The target, a DUF3077 domain-containing protein from Pseudomonas: MTRRPVATTRAHPFGPSAGPALFTVNPSVPIHDALELASNMLRCVHELVITISDGDTNGQEIFAVQYLTEMAKALVEAAAEGVWDEERAQ

The starting 64-residue minibinder: MSRRIAEFFRPAPDAESSEDVRALYRAVKSIVDREASSPDSSDERREILALLRDLVEFLEPILR

A model of the two together, with the target as the first chain:
Amino acid sequence: MTRRPVATTRAHPFGPSAGPALFTVNPSVPIHDALELASNMLRCVHELVITISDGDTNGQEIFAVQYLTEMAKALVEAAAEGVWDEERAQ
Amino acid sequence: MSRRIAEFFRPAPDAESSEDVRALYRAVKSIVDREASSPDSSDERREILALLRDLVEFLEPILR
Repeated sequence: MTRRPVATTRAHPFGPSAGPALFTVNPSVPIHDALELASNMLRCVHELVITISDGDTNGQEIFAVQYLTEMAKALVEAAAEGVWDEERAQ
Repeated sequence: MSRRIAEFFRPAPDAESSEDVRALYRAVKSIVDREASSPDSSDERREILALLRDLVEFLEPILR
């Protein structure tokens, strides 16, 4: 029984603001793992937004939301690029 | 699958001098330190805290 290749991410530079990218999503990460981390980051974002909405904040939660959202978005985009590359290779 | 954030991301060479990266670190570290002092922790909050601690550990070496 042969194993088929698992689709993986493409390298995806990103940053929290305009200007040079400050991070890159690593290439060759299994897409399932990348999407799972993105989901966990968004779960964290959701809880932080609830904290902000309730007024139980030390003022740092909104900045964490900003950056976690950018990281989750980058993981999704790197995964989408990997899916696209696999489809074109067929 | 229990993967660390450092397996998914790589910093750019100039990330260590970025005020945005330092602001991210301060924000996440402050949340982690506050939540570590909280006596009431559900399983979901424990998982969220673990992710934030992992992020702190990813960022700290960048900023040295």

The site combined a target strand, Leu22 to Val25, with a helical surface bearing hydrophobic residues such as Leu37, Met41 and Met71 and charged ones such as Arg43 and Glu61. The binder met it with a loop, a short strand and two helices. All structures and binding effects described here were computed, and none was measured in a laboratory.

## Variant 1

Phe9→Leu and Ala27→Asp made the starting design a far poorer predicted binder. In the binder's strand, Phe9 had nestled among target Phe14, Val25, Met41, Met71 and Leu75, while Ala27 in the first helix had touched target Gln60 and Phe63. The variant could not be placed reliably, so either the lost ring or the added charge may have been responsible.

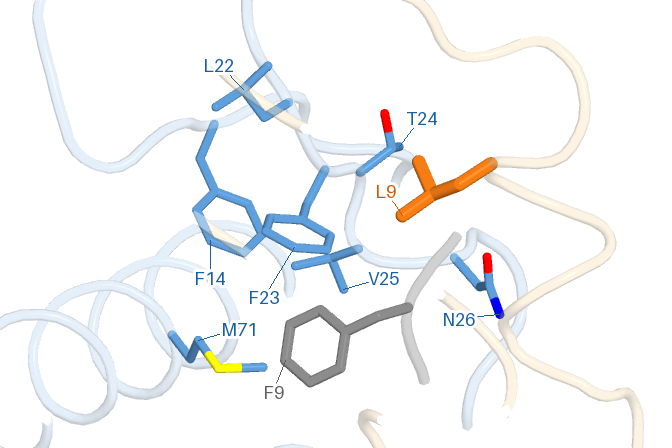
Phe9→Leu overlaid on the earlier pose near target Phe14, Val25 and Met71, with the old side chain gray, the new one orange and target residues blue. These views use one predicted model apiece and draw its polar contacts as dashes; the text follows the consensus of the predictions, so the two can differ.

## Variant 2

With Glu7→Arg, Glu16→Pro and Ile31→Leu, computed binding went down. In the binder's loops, Pro16 reached target Pro20 and Arg7 formed a salt bridge with target Asp33, but binder Arg3 lost its own bridge to that residue. The new charge pair thus seemed merely to replace an old one. Leu31 kept the isoleucine's partners, and the cause of the decline was unclear.

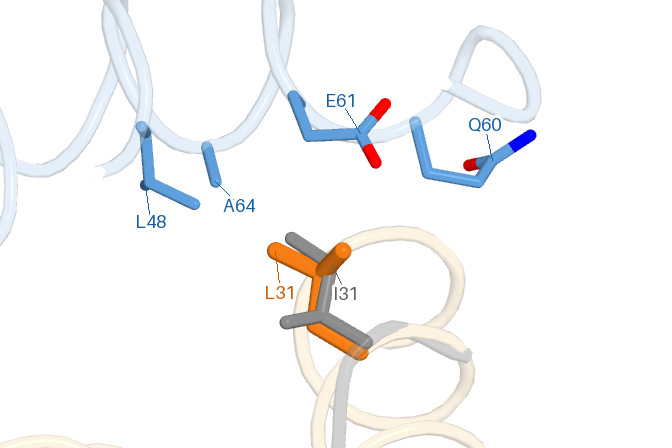
Ile31→Leu beside target Leu48, Gln60 and Glu61.

## Variant 3

Ser30→Val and Ile48→Leu left predicted binding about the same. Lacking a hydroxyl, Val30 gave up a hydrogen bond to target Asn58. In the second helix, the new leucine added contact with target Leu48, and binder Arg45 paired with target Glu47. Gains and losses may have cancelled, and the starting design remained the current lead.

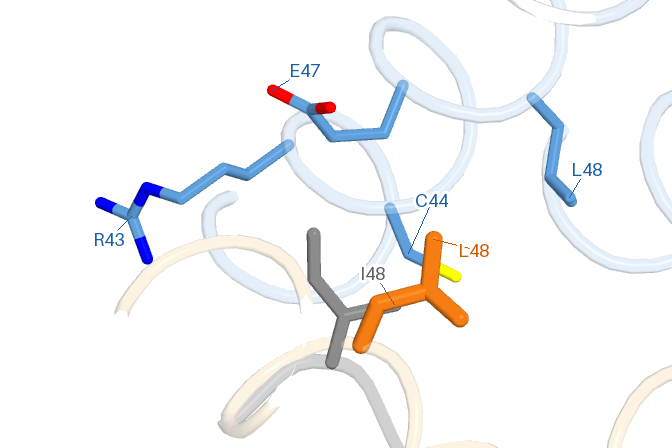
Ile48→Leu facing target Cys44, Glu47 and Leu48.

## Variant 4

Leu24→Arg, Arg34→Lys and Ser37→Ala, all in the first helix, were favored by the calculation. Arg24 preserved the leucine's contact with target Tyr67, reached target Phe23 and formed a salt bridge with target Glu70. Arginine plausibly suited this spot because its long stem can lie against rings while its tip meets an acid. Lys34 retained the bridges to target Asp56 and Glu61, and position 37 still made no lasting contact. No mutation was tested alone, and all three passed into the current lead.

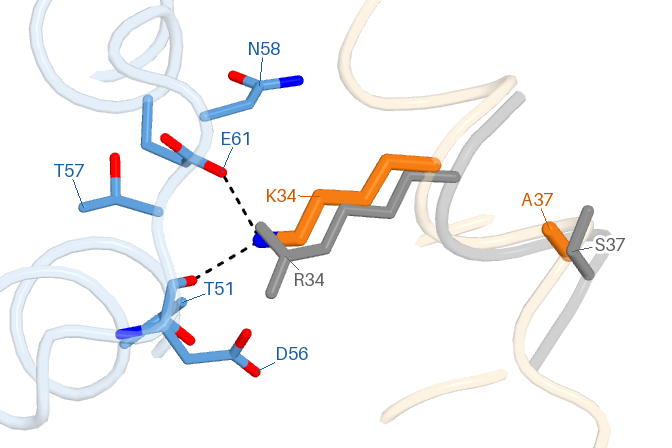
Arg34→Lys and Ser37→Ala, with target Asp56, Asn58 and Glu61.

## Variant 5

Phe9→Ser and Leu51→Met were expected to hurt greatly. The binder adopted a different pose, in which Ser9 only grazed target Leu35 and residue 51 moved from target Met41 and Cys44 to Gln66, Thr69 and Glu70. A small polar serine probably could not hold the hydrophobic pocket that Phe9 had filled.

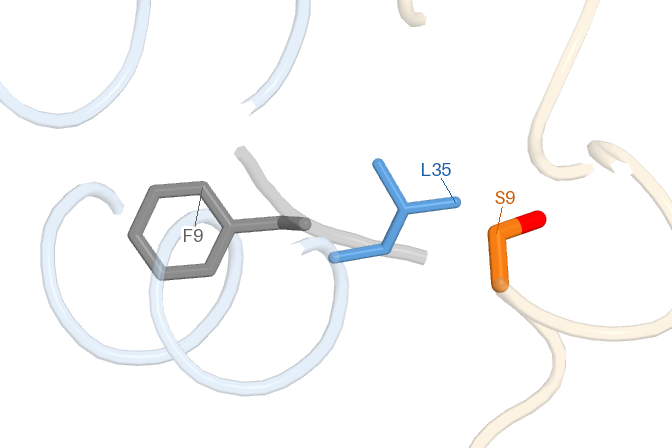
Phe9→Ser near target Leu35, with the old binder overlaid on the new pose.

## Variant 6

Computed binding fell sharply with Glu7→Leu, Phe8→Trp and Ala12→Met. Binder Phe8 had rested against target Val29, Asp33, Ala34, Leu37 and Leu75. Tryptophan lost Ala34 and Leu75, suggesting that the larger ring fitted less deeply. All three loop positions kept their backbone hydrogen bonds and Met12 gained contacts, but binder Glu47 lost its salt bridge to target Arg43.

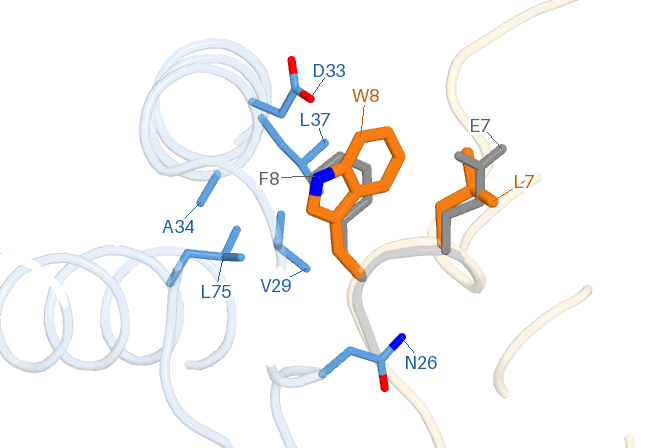
Phe8→Trp and Glu7→Leu near target Asn26, Ala34, Leu37 and Leu75.

## Variant 7

Arg10→Glu and Ile31→Met made little difference to the prediction and were not kept. Strand residue 10 bonded to target Thr24 backbone to backbone, which may explain why it tolerated charge reversal. Met31 lay against target Gln60 and Glu61, as isoleucine had.

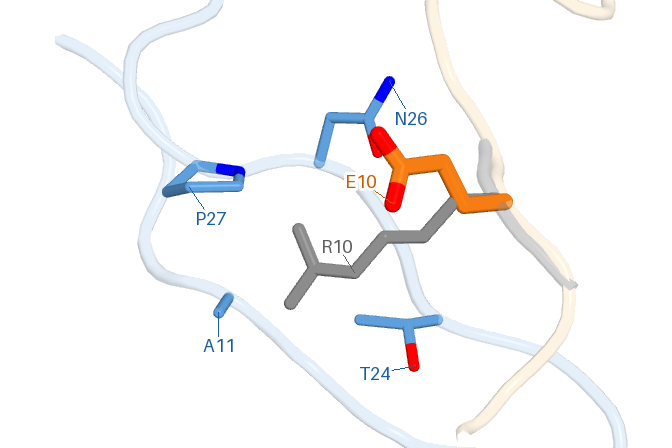
Arg10→Glu alongside target Thr24 and Asn26.

## Variant 8

The variant carrying Phe9→Trp, Ile31→Ser and Glu44→Asp was predicted to bind much more weakly. Trp9 stayed in the pocket but lost target Met41, Ser31 scarcely reached target Gln60 and Glu61, and Asp44 no longer touched target Glu47. A mismatched ring and thinner packing along the helices could both have contributed.

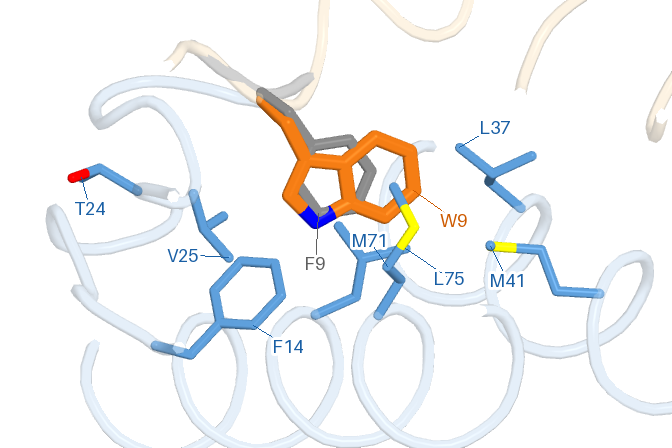
Phe9→Trp among target Phe14, Val25, Met41, Met71 and Leu75.

## Variant 9

Met1→Lys, Ser18→Tyr and Ile48→Asn were roughly neutral in the calculation, so the current lead stood. Neither Lys1 nor Tyr18 engaged the target steadily. Asn48 kept the isoleucine's contact with target Cys44 and hydrogen-bonded to target Arg43 and Glu47, perhaps making up for the lost hydrophobic surface.

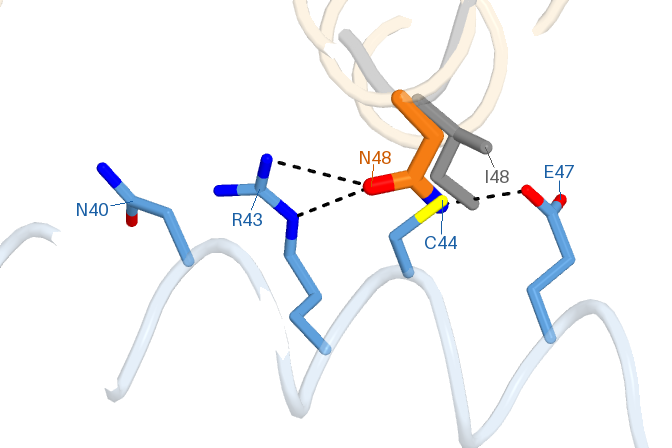
Ile48→Asn beside target Arg43, Cys44 and Glu47.

## Variant 10

Phe8→His, Glu47→Asp and Phe58→His were disfavored by the calculation. The smaller, more polar His8 hydrogen-bonded to the backbone of target Asp33 but lost target Val29 and Ala34. In the second helix, the shorter Asp47 no longer bridged to target Arg43, and His58 let go of target Phe23. Any of these losses could have mattered.

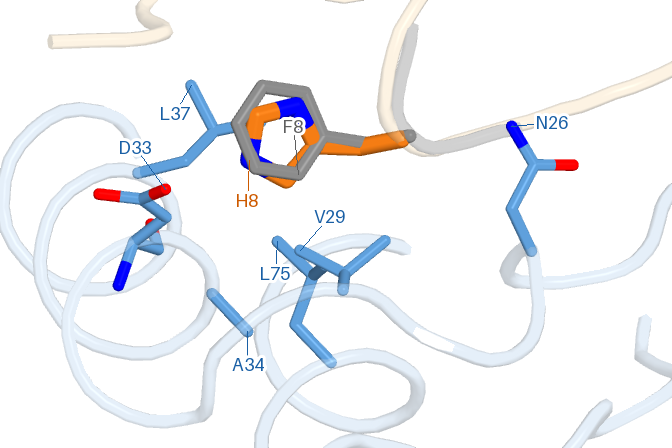
Phe8→His near target Val29, Asp33, Leu37 and Leu75.

## Variant 11

Ile48→Leu and Leu52→Met produced a better predicted binder. Binder residue 48 kept target Cys44 and exchanged target Glu47 for Leu48, while residue 52 shifted from target Cys44 to Leu68. Binder Leu51 also reached Leu68, and binder Arg45 hydrogen-bonded to target Thr51. The second helix appeared to fit the hydrophobic surface better, possibly through methionine's flexibility. Ile48→Leu had been neutral alongside Ser30→Val, but that different background left the credit unresolved. Both mutations joined the current lead.

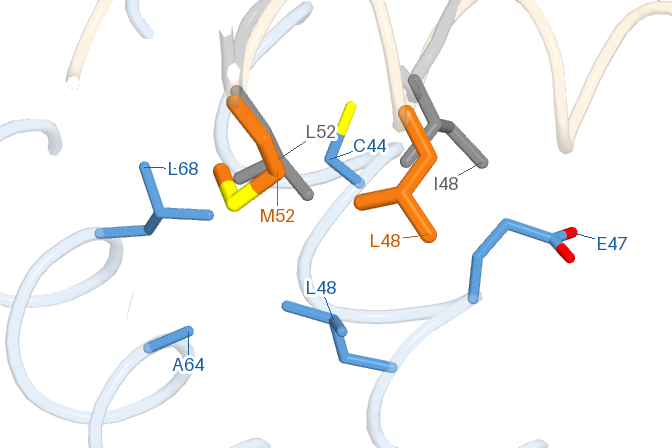
Ile48→Leu and Leu52→Met facing target Cys44, Leu48 and Leu68.

## Variant 12

Phe8→Tyr, Pro11→Leu and Glu44→Gly were strongly disfavored. Beforehand, Phe8 had filled its hydrophobic patch, Pro11 had brushed target Leu22 and Phe23, and Glu44 had touched target Glu47. No dependable pose emerged, so contacts could not explain the drop. Replacing proline and putting glycine in a helix may have loosened the binder's backbone.

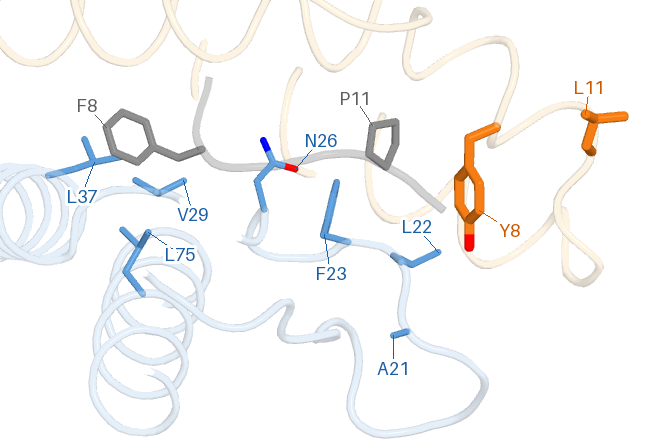
Phe8→Tyr and Pro11→Leu overlaid on the earlier pose, with target Leu22, Phe23, Val29 and Leu37.

## Variant 13

Phe9→Ser, Arg10→Thr and Ser18→Ile sent computed binding far down. The binder's placement became uncertain. Arg10 had bonded through its backbone and Ser18 had only skimmed target Leu22, so removal of the Phe9 ring was the likeliest cause, in line with variant 5.

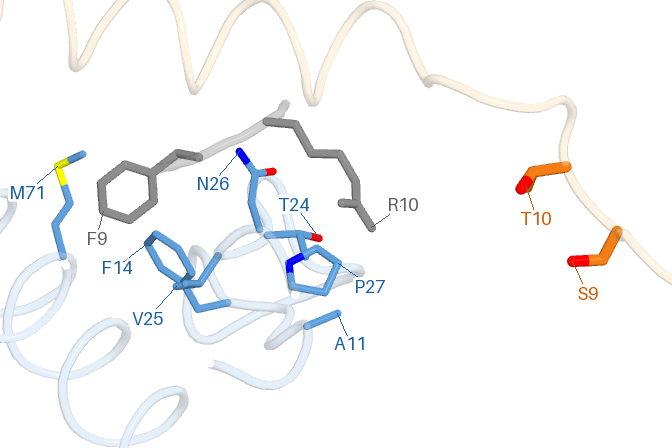
Phe9→Ser and Arg10→Thr overlaid on the earlier pose, with target Phe14, Thr24, Val25 and Met71.

## Variant 14

Glu7→Lys, Phe8→Val and Arg10→Trp gave a poorer predicted binder. The backbone hydrogen bonds to target Asn26 and Thr24 survived, and Trp10 leaned on Asn26. Val8, however, retained only target Val29 and Leu37 among the ring's packing partners, and was probably too short to span the patch.

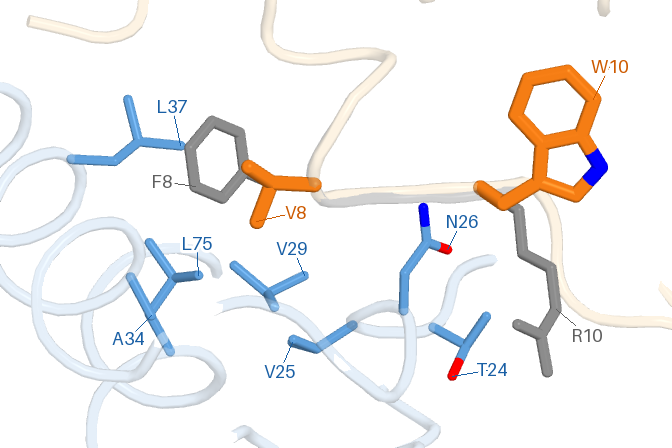
Phe8→Val and Arg10→Trp near target Thr24, Asn26, Val29 and Leu37.

## Variant 15

Lys34→Glu with Leu55→Ala was predicted to weaken binding greatly. Lys34 had formed salt bridges with target Asp56 and Glu61, whereas glutamate made no stable contact, presumably because those acids repelled it. In the second helix, alanine lost the leucine's contact with target Met71. The effects of charge and packing could not be separated.

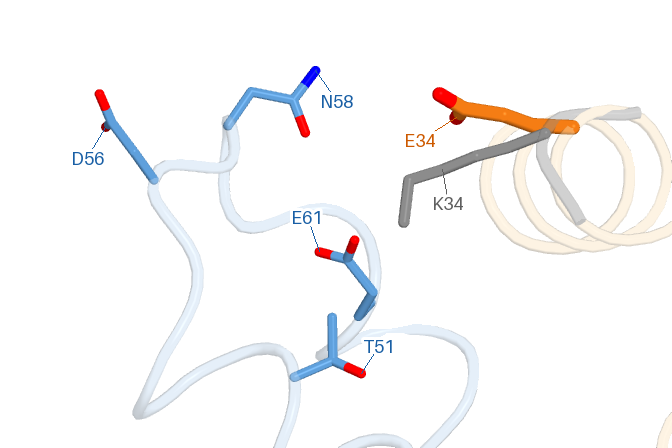
Lys34→Glu near target Asp56, Asn58 and Glu61.

## Variant 16

Ala23→Glu, Glu47→Gln and Phe58→Glu were expected to hurt. Neutral Gln47 touched target Asn40 and Cys44 but forfeited the salt bridge to target Arg43. Glu58 remained against target Phe23, setting a charge where a hydrophobic ring had been. Both changes seemed costly, whereas residue 23 hardly met target Tyr67 before or after.

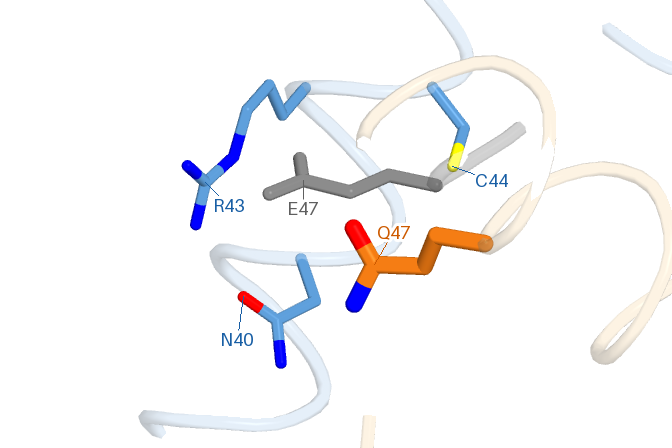
Glu47→Gln beside target Asn40, Arg43 and Cys44.

## Variant 17

With Phe8→Tyr, Asp20→Ile and Leu55→Val, computed binding went down. Tyr8 kept all the phenylalanine's partners, Ile20 still touched target Pro16 and Leu22, and Val55 still met target Met71. The contacts therefore offered no clear explanation, although burying a hydroxyl can be costly.

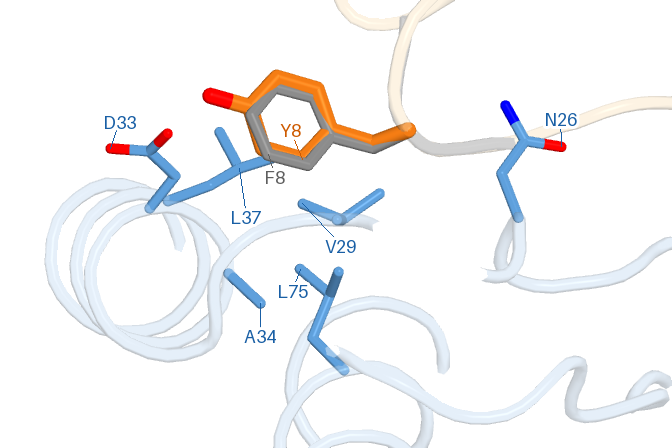
Phe8→Tyr among target Val29, Asp33, Ala34, Leu37 and Leu75.

## The resulting design

The best predicted binder was variant 11, which carried Leu24→Arg, Arg34→Lys, Ser37→Ala, Ile48→Leu and Leu52→Met: MSRRIAEFFRPAPDAESSEDVRARYRAVKSIVDKEAASPDSSDERRELLALMRDLVEFLEPILR

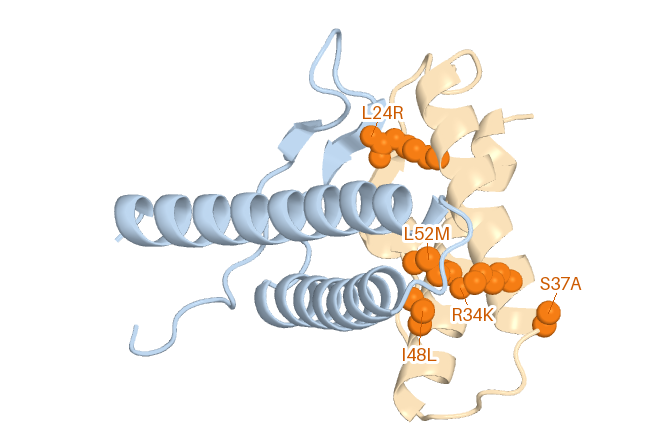
The final complex, with the target pale blue, the binder pale orange and side chains that differ from the start as orange spheres.

The predictions favored phenylalanine at binder positions 8 and 9, set into hydrophobic patches beside backbone hydrogen bonds to target Leu22, Thr24 and Asn26. Every variant replacing either ring fared worse, even with another aromatic residue, although each also carried other mutations.

Along the helices, the favored design matched charges, with binder Arg24 facing target Glu70, Lys34 facing target Asp56 and Glu61, and Glu47 facing target Arg43. It also placed hydrophobic side chains at 48, 51, 52, 55 and 58 against target Cys44, Leu48, Leu68, Met71 and Phe23. Binder positions 1, 10 and 18 appeared more permissive, and 48 also tolerated asparagine. The calculations argued against resizing the rings at 8 and 9 and, less directly, against an acid at 34, a smaller residue at 55, a polar one at 58 or losing the salt bridge at 47.